# What does a bacteriocin immunity protein want from a minibinder?

The target is a bacteriocin immunity protein from Ligilactobacillus.

Target sequence: MLHESTIKNQEKLASFENLKSGLTSMIKSNDLKPETAHLLEKVYGKKLSKTDPDLYSDLSSLASTYVIMEATKIRIKQELITLNEIQVILKNFGPTIKLFEPELYNQLQTHEGSFKGVHK

The site is mostly helical, with a hydrophobic patch bordered by polar and charged side chains. A 90-residue minibinder meets it with its third and fourth helices.

Starting binder sequence: SLFEIERLVAENPGSLEALMDIAKRVIEEYKKAKAEGDEKAMEQYKDLLLEVQKHMADAIEEQGLDGNLDEETDDALLEIMDDVIDMLQN

On the target, the patch includes F16, L19, L23, M26, L39, L40, V43 and Y44, and the border includes K12, S15, K33, E35, T36, K42 and E70.

All structures here are computed, and outcomes reflect predicted interface quality, not measured affinity. Each design makes one replacement in the working design, the best binder up to that point.

## 1. What does D66V do in a binder loop?

Predicted affinity increases, and D66V enters the working design. The aspartate only grazes target K46, and the valine makes similarly slight contact with target K42. Valine may suit the hydrocarbon stem of that lysine, but such faint contacts do not really explain the gain.

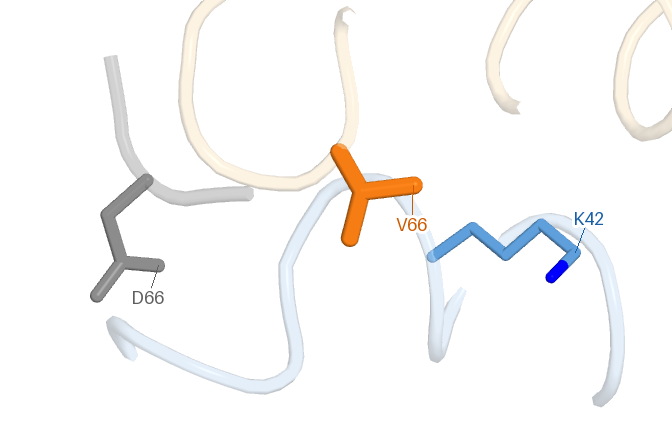
D66V beside target K42, with the old binder laid onto the new pose, the old side chain gray, the new one orange and the target residue blue. The close-ups each come from a single predicted structure, whose polar contacts are dashed; the text goes by what most predictions agree on, which may be fewer bonds.

## 2. How does L77M fare in helix 4?

It increases predicted affinity and is carried forward. Leucine and methionine both rest against target V43, but the new design adds a hydrogen bond between the backbones of binder G67 and target K42. The unbranched, more flexible methionine may keep the hydrophobic contact while letting the nearby loop settle against the target.

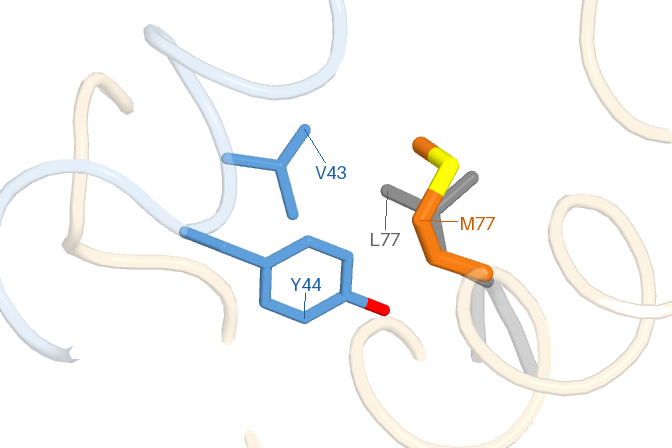
L77M with target V43 and Y44.

## 3. What follows from G14D in a binder loop?

Predicted affinity is about the same, so G14 stays. Neither glycine nor aspartate makes a lasting contact with the target, which suggests that the added charge lies too far from the site to matter.

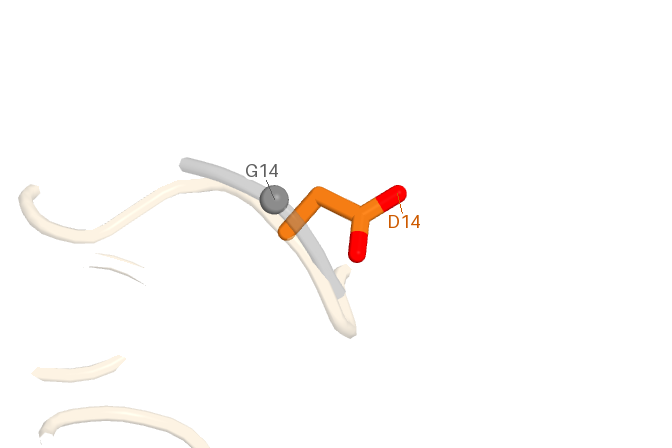
G14D, with no target residue near enough to draw.

## 4. What happens with L78Q in helix 4?

There is little change in predicted affinity, and L78 is retained. The leucine lies against target S15, F16 and L19, and its backbone hydrogen-bonds to target Y44. Glutamine keeps the F16 contact and hydrogen-bonds to S15, as binder D82 now does too. The new polar contacts may make up for the lost ones.

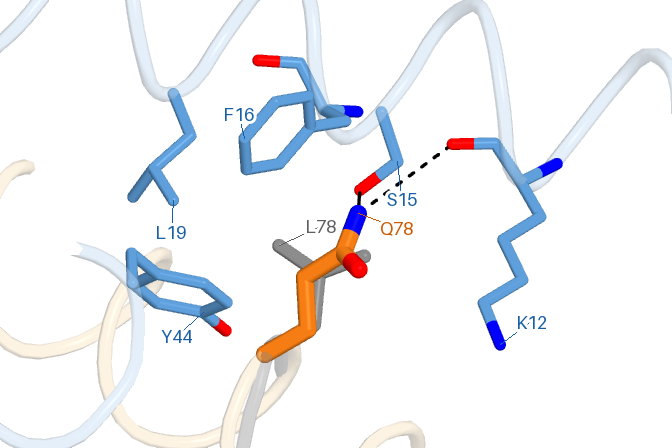
L78Q among target K12, S15, F16, L19 and Y44.

## 5. What is the effect of M81R in helix 4?

Predicted affinity decreases sharply, and the working design keeps M81. The methionine nestles against target L39 and L40. With arginine, the binder cannot be placed reliably, so its contacts are uncertain. A likely cause is the cost of burying a positive charge among hydrophobic side chains.

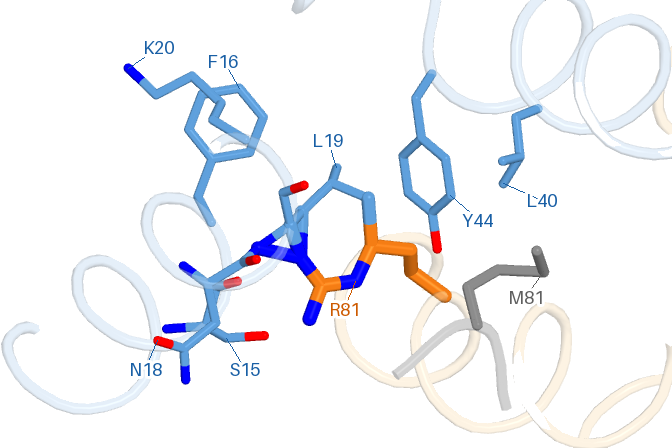
M81R with target S15, F16, N18, L19, K20, L40 and Y44.

## 6. How does D74E in helix 4 compare?

It leaves predicted affinity essentially unchanged and is not kept. The aspartate forms a salt bridge with target K12, whereas the longer glutamate leans on target Y44 and hydrogen-bonds to it through its backbone. Binder E71 takes over the bridge to K12, and binder L78 gains packing against Y44, so the rearrangement appears to be an even trade.

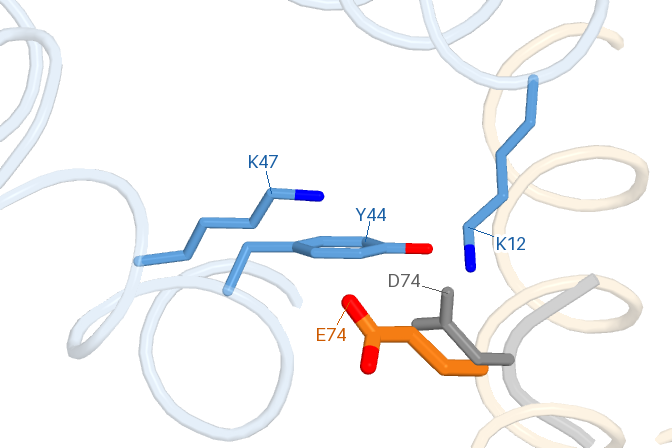
D74E with target K12, Y44 and K47.

## 7. What does N68Q do in the loop before helix 4?

Predicted affinity holds steady, and N68 remains. Both amides only brush target K46, so the extra reach of glutamine finds no new partner.

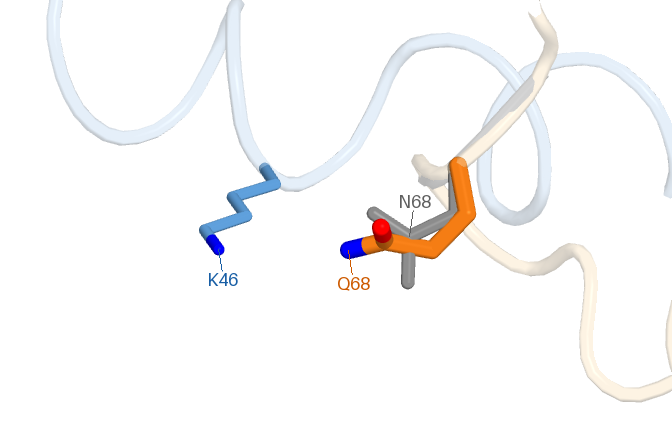
N68Q beside target K46.

## 8. What about V66E in the same loop?

Predicted affinity stays about level, and V66 is retained. In the working design, the valine now sits against target K42. Glutamate hardly reaches that lysine, and binder A57 loses its contact with it too. Since glutamate does about as well as valine, removing a negative charge is unlikely to be the whole explanation for the gain from D66V.

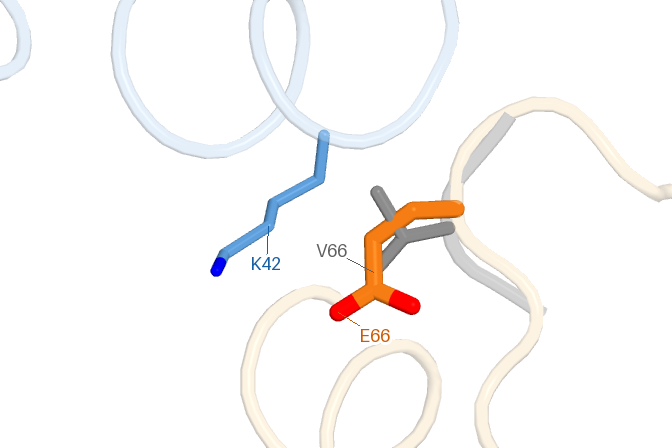
V66E beside target K42.

## 9. How does L78D fare in helix 4?

This replacement decreases predicted affinity and is dropped. Leucine's packing against target S15, F16 and L19 gives way to an aspartate that touches and hydrogen-bonds to target Y44. Binder M81 also gains contact with Y44, and binder D82 bonds to S15. Because neutral glutamine is tolerated here, the trouble is probably a short, charged side chain facing a hydrophobic surface.

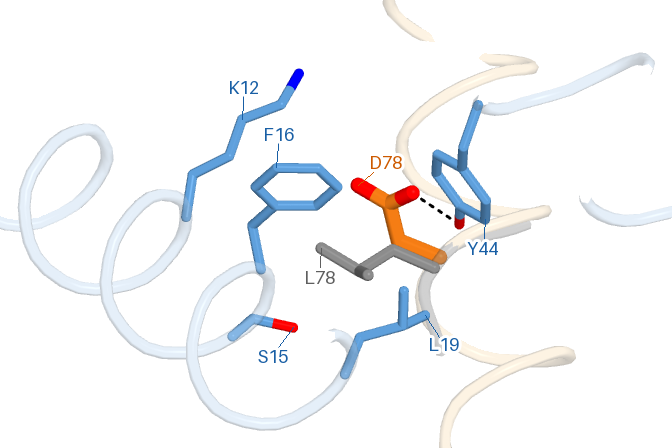
L78D among target K12, S15, F16, L19 and Y44.

## 10. What comes of E71R in helix 4?

The charge reversal has little effect on predicted affinity, so E71 stays. The glutamate only skims target K12. Arginine hydrogen-bonds to target N9 but brings its positive charge close to K12, and the bond and the repulsion may cancel.

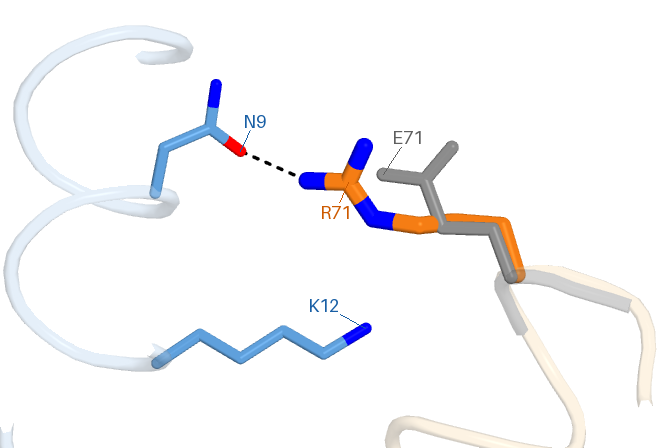
E71R with target N9 and K12.

## 11. What does D74M do in helix 4?

Predicted affinity is much as before, and D74 is kept. Methionine trades the salt bridge to target K12 for packing and a backbone hydrogen bond with target Y44, which binder M77 now touches too. Binder G67 loses its bond to target K42, while binder M81 and I85 lose contact with target L39 and G22, respectively. Gains and losses seem to balance.

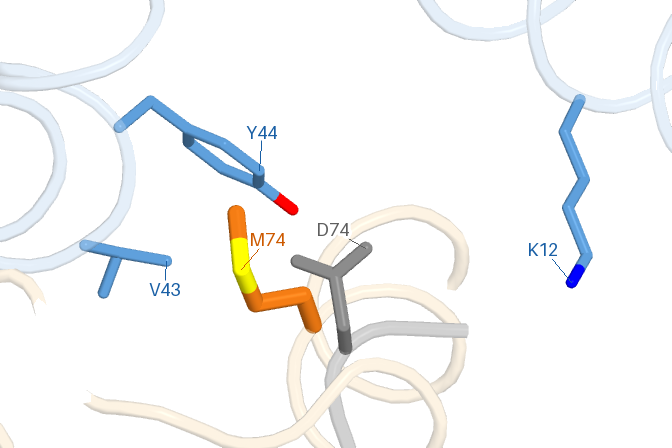
D74M with target K12, V43 and Y44.

## 12. What happens with Q53V in helix 3?

A large decrease in predicted affinity follows, so Q53 stays. The glutamine lies against target T36 and L39 and hydrogen-bonds to T36. Valine, shorter and without a polar tip, keeps only the L39 contact, and binder K54 no longer rests on target E35 and Y66. The glutamine therefore seems to anchor this stretch of helix 3, positioning its neighbor as well.

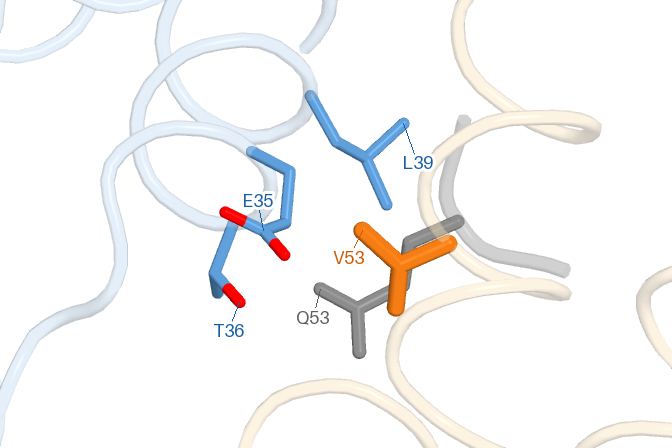
Q53V with target E35, T36 and L39.

## 13. How does V84S in helix 4 compare?

Predicted affinity barely moves, and V84 remains. Valine only grazes target T36, and serine has no consistent partner. Binder D82 gains a hydrogen bond to target N18, while binder L88 loses contact with target M26. Position 84 itself appears to contribute little.

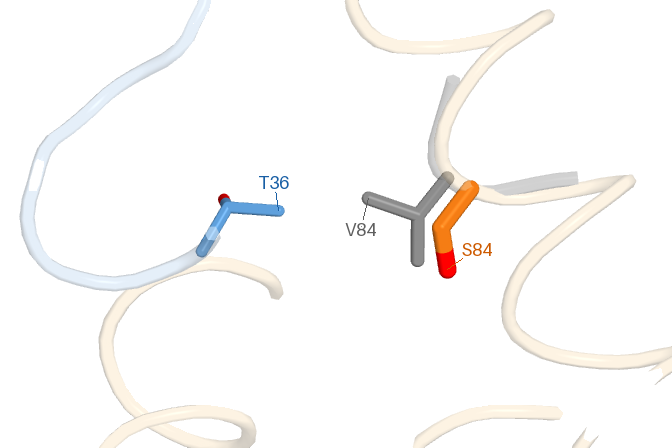
V84S beside target T36.

## 14. What is the effect of D74W in helix 4?

It makes no clear difference to predicted affinity and is not adopted. In place of the salt bridge to target K12, tryptophan spreads over target F16, Y44 and K47, with its backbone hydrogen-bonded to Y44. Binder M77 and L78 also gain packing against Y44. The broader contact may simply repay the lost charge pair.

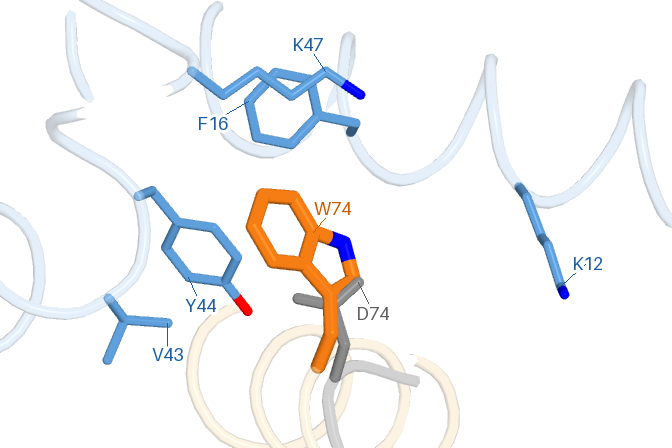
D74W with target K12, F16, V43, Y44 and K47.

## 15. What does L88E do near the end of helix 4?

Predicted affinity increases, and L88E joins D66V and L77M in the working design. Leucine rests on target M26. Glutamate keeps that contact and also lies against target K33 and T36, hydrogen-bonding to the K33 backbone and to T36. Binder L50 gains contact with target E35. Glutamate plausibly suits this edge of the patch because its stem covers hydrophobic surface while its carboxylate reaches hydrogen-bond donors.

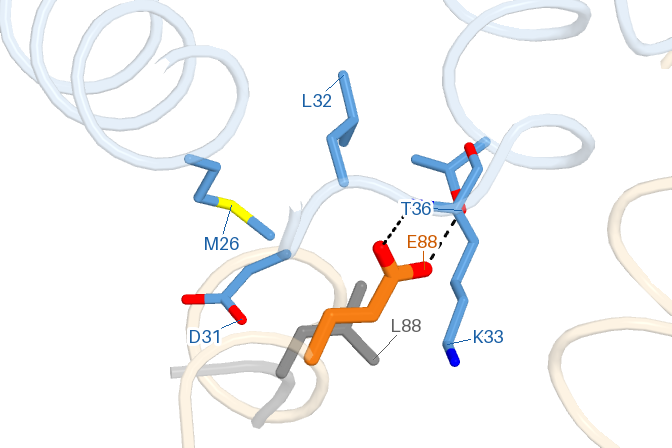
L88E with target M26, D31, L32, K33 and T36.

## 16. How does D74E fare now that the binder carries E88?

Predicted affinity is again about unchanged, and D74 stays in helix 4. Glutamate gives up the bridge to target K12 for one to target K47, along with packing and a backbone hydrogen bond to target Y44. Binder E71 now pairs with K12 and binder D75 leans on it, so neighboring acids apparently cover the loss.

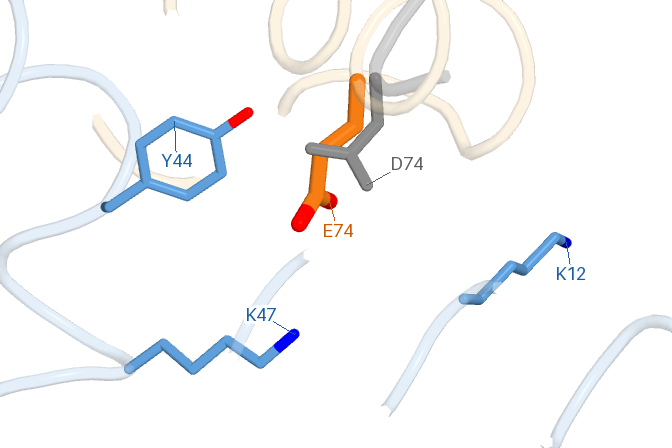
D74E in the E88 binder, with target K12, Y44 and K47.

## 17. What follows from M81S in helix 4?

The design is roughly equal in predicted affinity, and M81 is retained. Serine touches target L19 instead of target L39 and L40, and binder V84 settles against target T36. A small, neutral residue seems to be accommodated, perhaps through a minor adjustment of the helix.

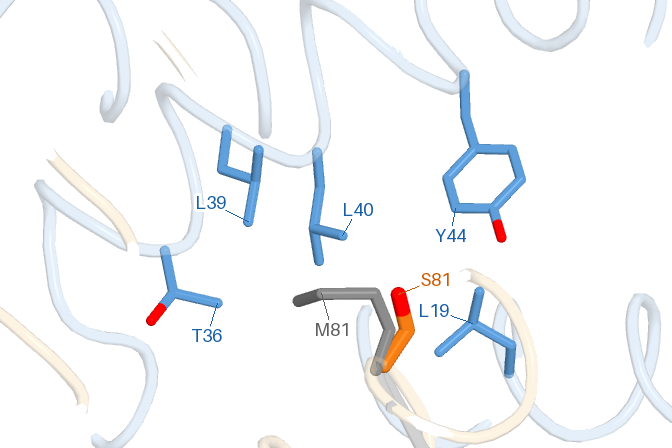
M81S with target L19, T36, L39, L40 and Y44.

## 18. What about M81W at the same position?

Predicted affinity decreases steeply, and the replacement is discarded. Tryptophan keeps methionine's contacts with target L39 and L40 and adds target Y44. However, binder L78 leaves target S15 and L19 and packs against Y44, and binder E88 loses its bond to the backbone of target K33. The bulky ring probably wedges helix 4 out of place, disturbing contacts on either side.

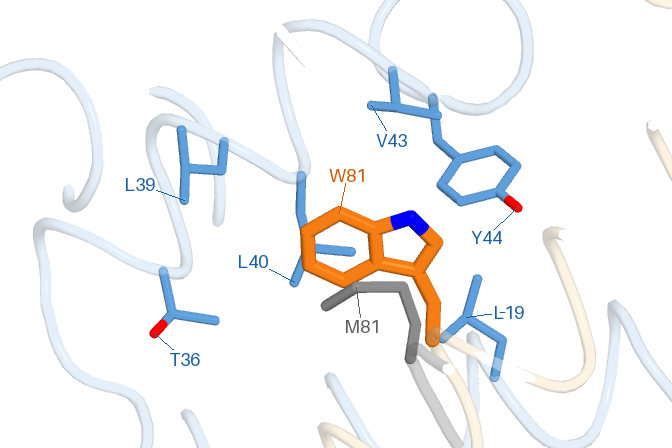
M81W with target L19, T36, L39, L40, V43 and Y44.

## 19. What does K54Y do in helix 3?

It decreases predicted affinity, so K54 stays. The lysine lies along target E35 and Y66 and forms a salt bridge with target E70. Tyrosine keeps only the Y66 contact. A flexible, positive side chain likely suits this acidic corner better than a neutral ring does.

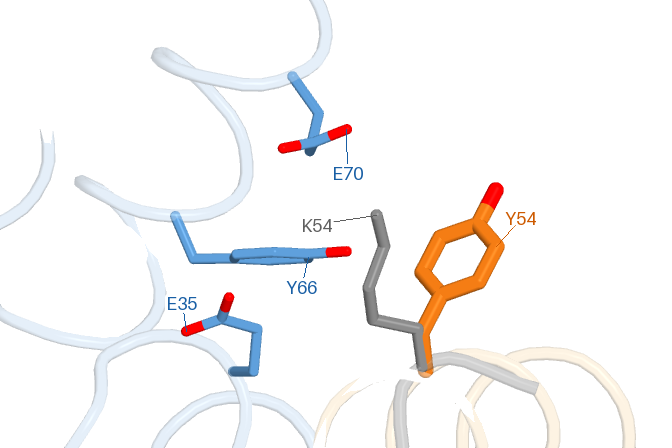
K54Y with target E35, Y66 and E70.

## Which design comes out best?

The best design combines D66V, L77M and L88E. Its predicted affinity is far above that of the start, and its interface is modelled with confidence.

Final binder sequence: SLFEIERLVAENPGSLEALMDIAKRVIEEYKKAKAEGDEKAMEQYKDLLLEVQKHMADAIEEQGLVGNLDEETDDAMLEIMDDVIDMEQN

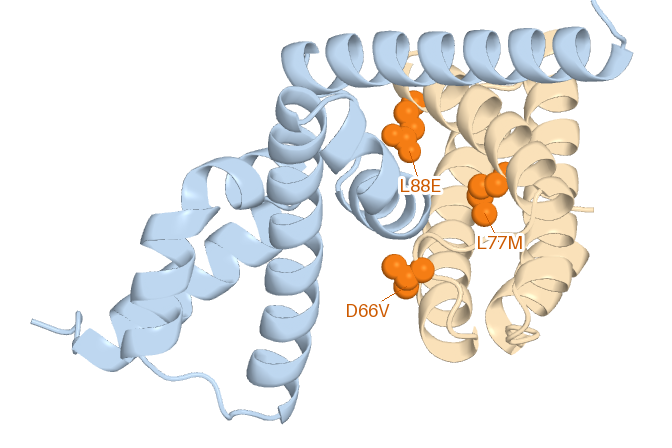
The whole final complex, with the target pale blue, the binder pale orange and the side chains from D66V, L77M and L88E as orange spheres.

## What does this target want from a binder?

The predictions favor a hydrophobic face on helix 4. Binder M77 covers target V43, binder L78 covers target F16 and L19, and binder M81 covers target L39 and L40. Binder I85, which is never varied, covers target L19, L23 and M26. Methionine is preferred to leucine at 77, while glutamine at 78 and serine at 81 are each tolerated.

Around that face, they favor polar side chains long enough to reach their partners: glutamine at 53 for target T36, lysine at 54 for target E70, and glutamate at 88 for target T36 and the K33 backbone. In the loop beside target K42, valine or glutamate serves at 66. Binder positions 14, 68, 71, 74 and 84 accept the replacements tried without clear benefit.

The predictions argue most strongly against arginine or tryptophan at binder position 81 and valine at 53, and also against aspartate at 78 and tyrosine at 54. They favor keeping charge and excess bulk off the middle of the hydrophobic patch while preserving the polar anchors at its edge.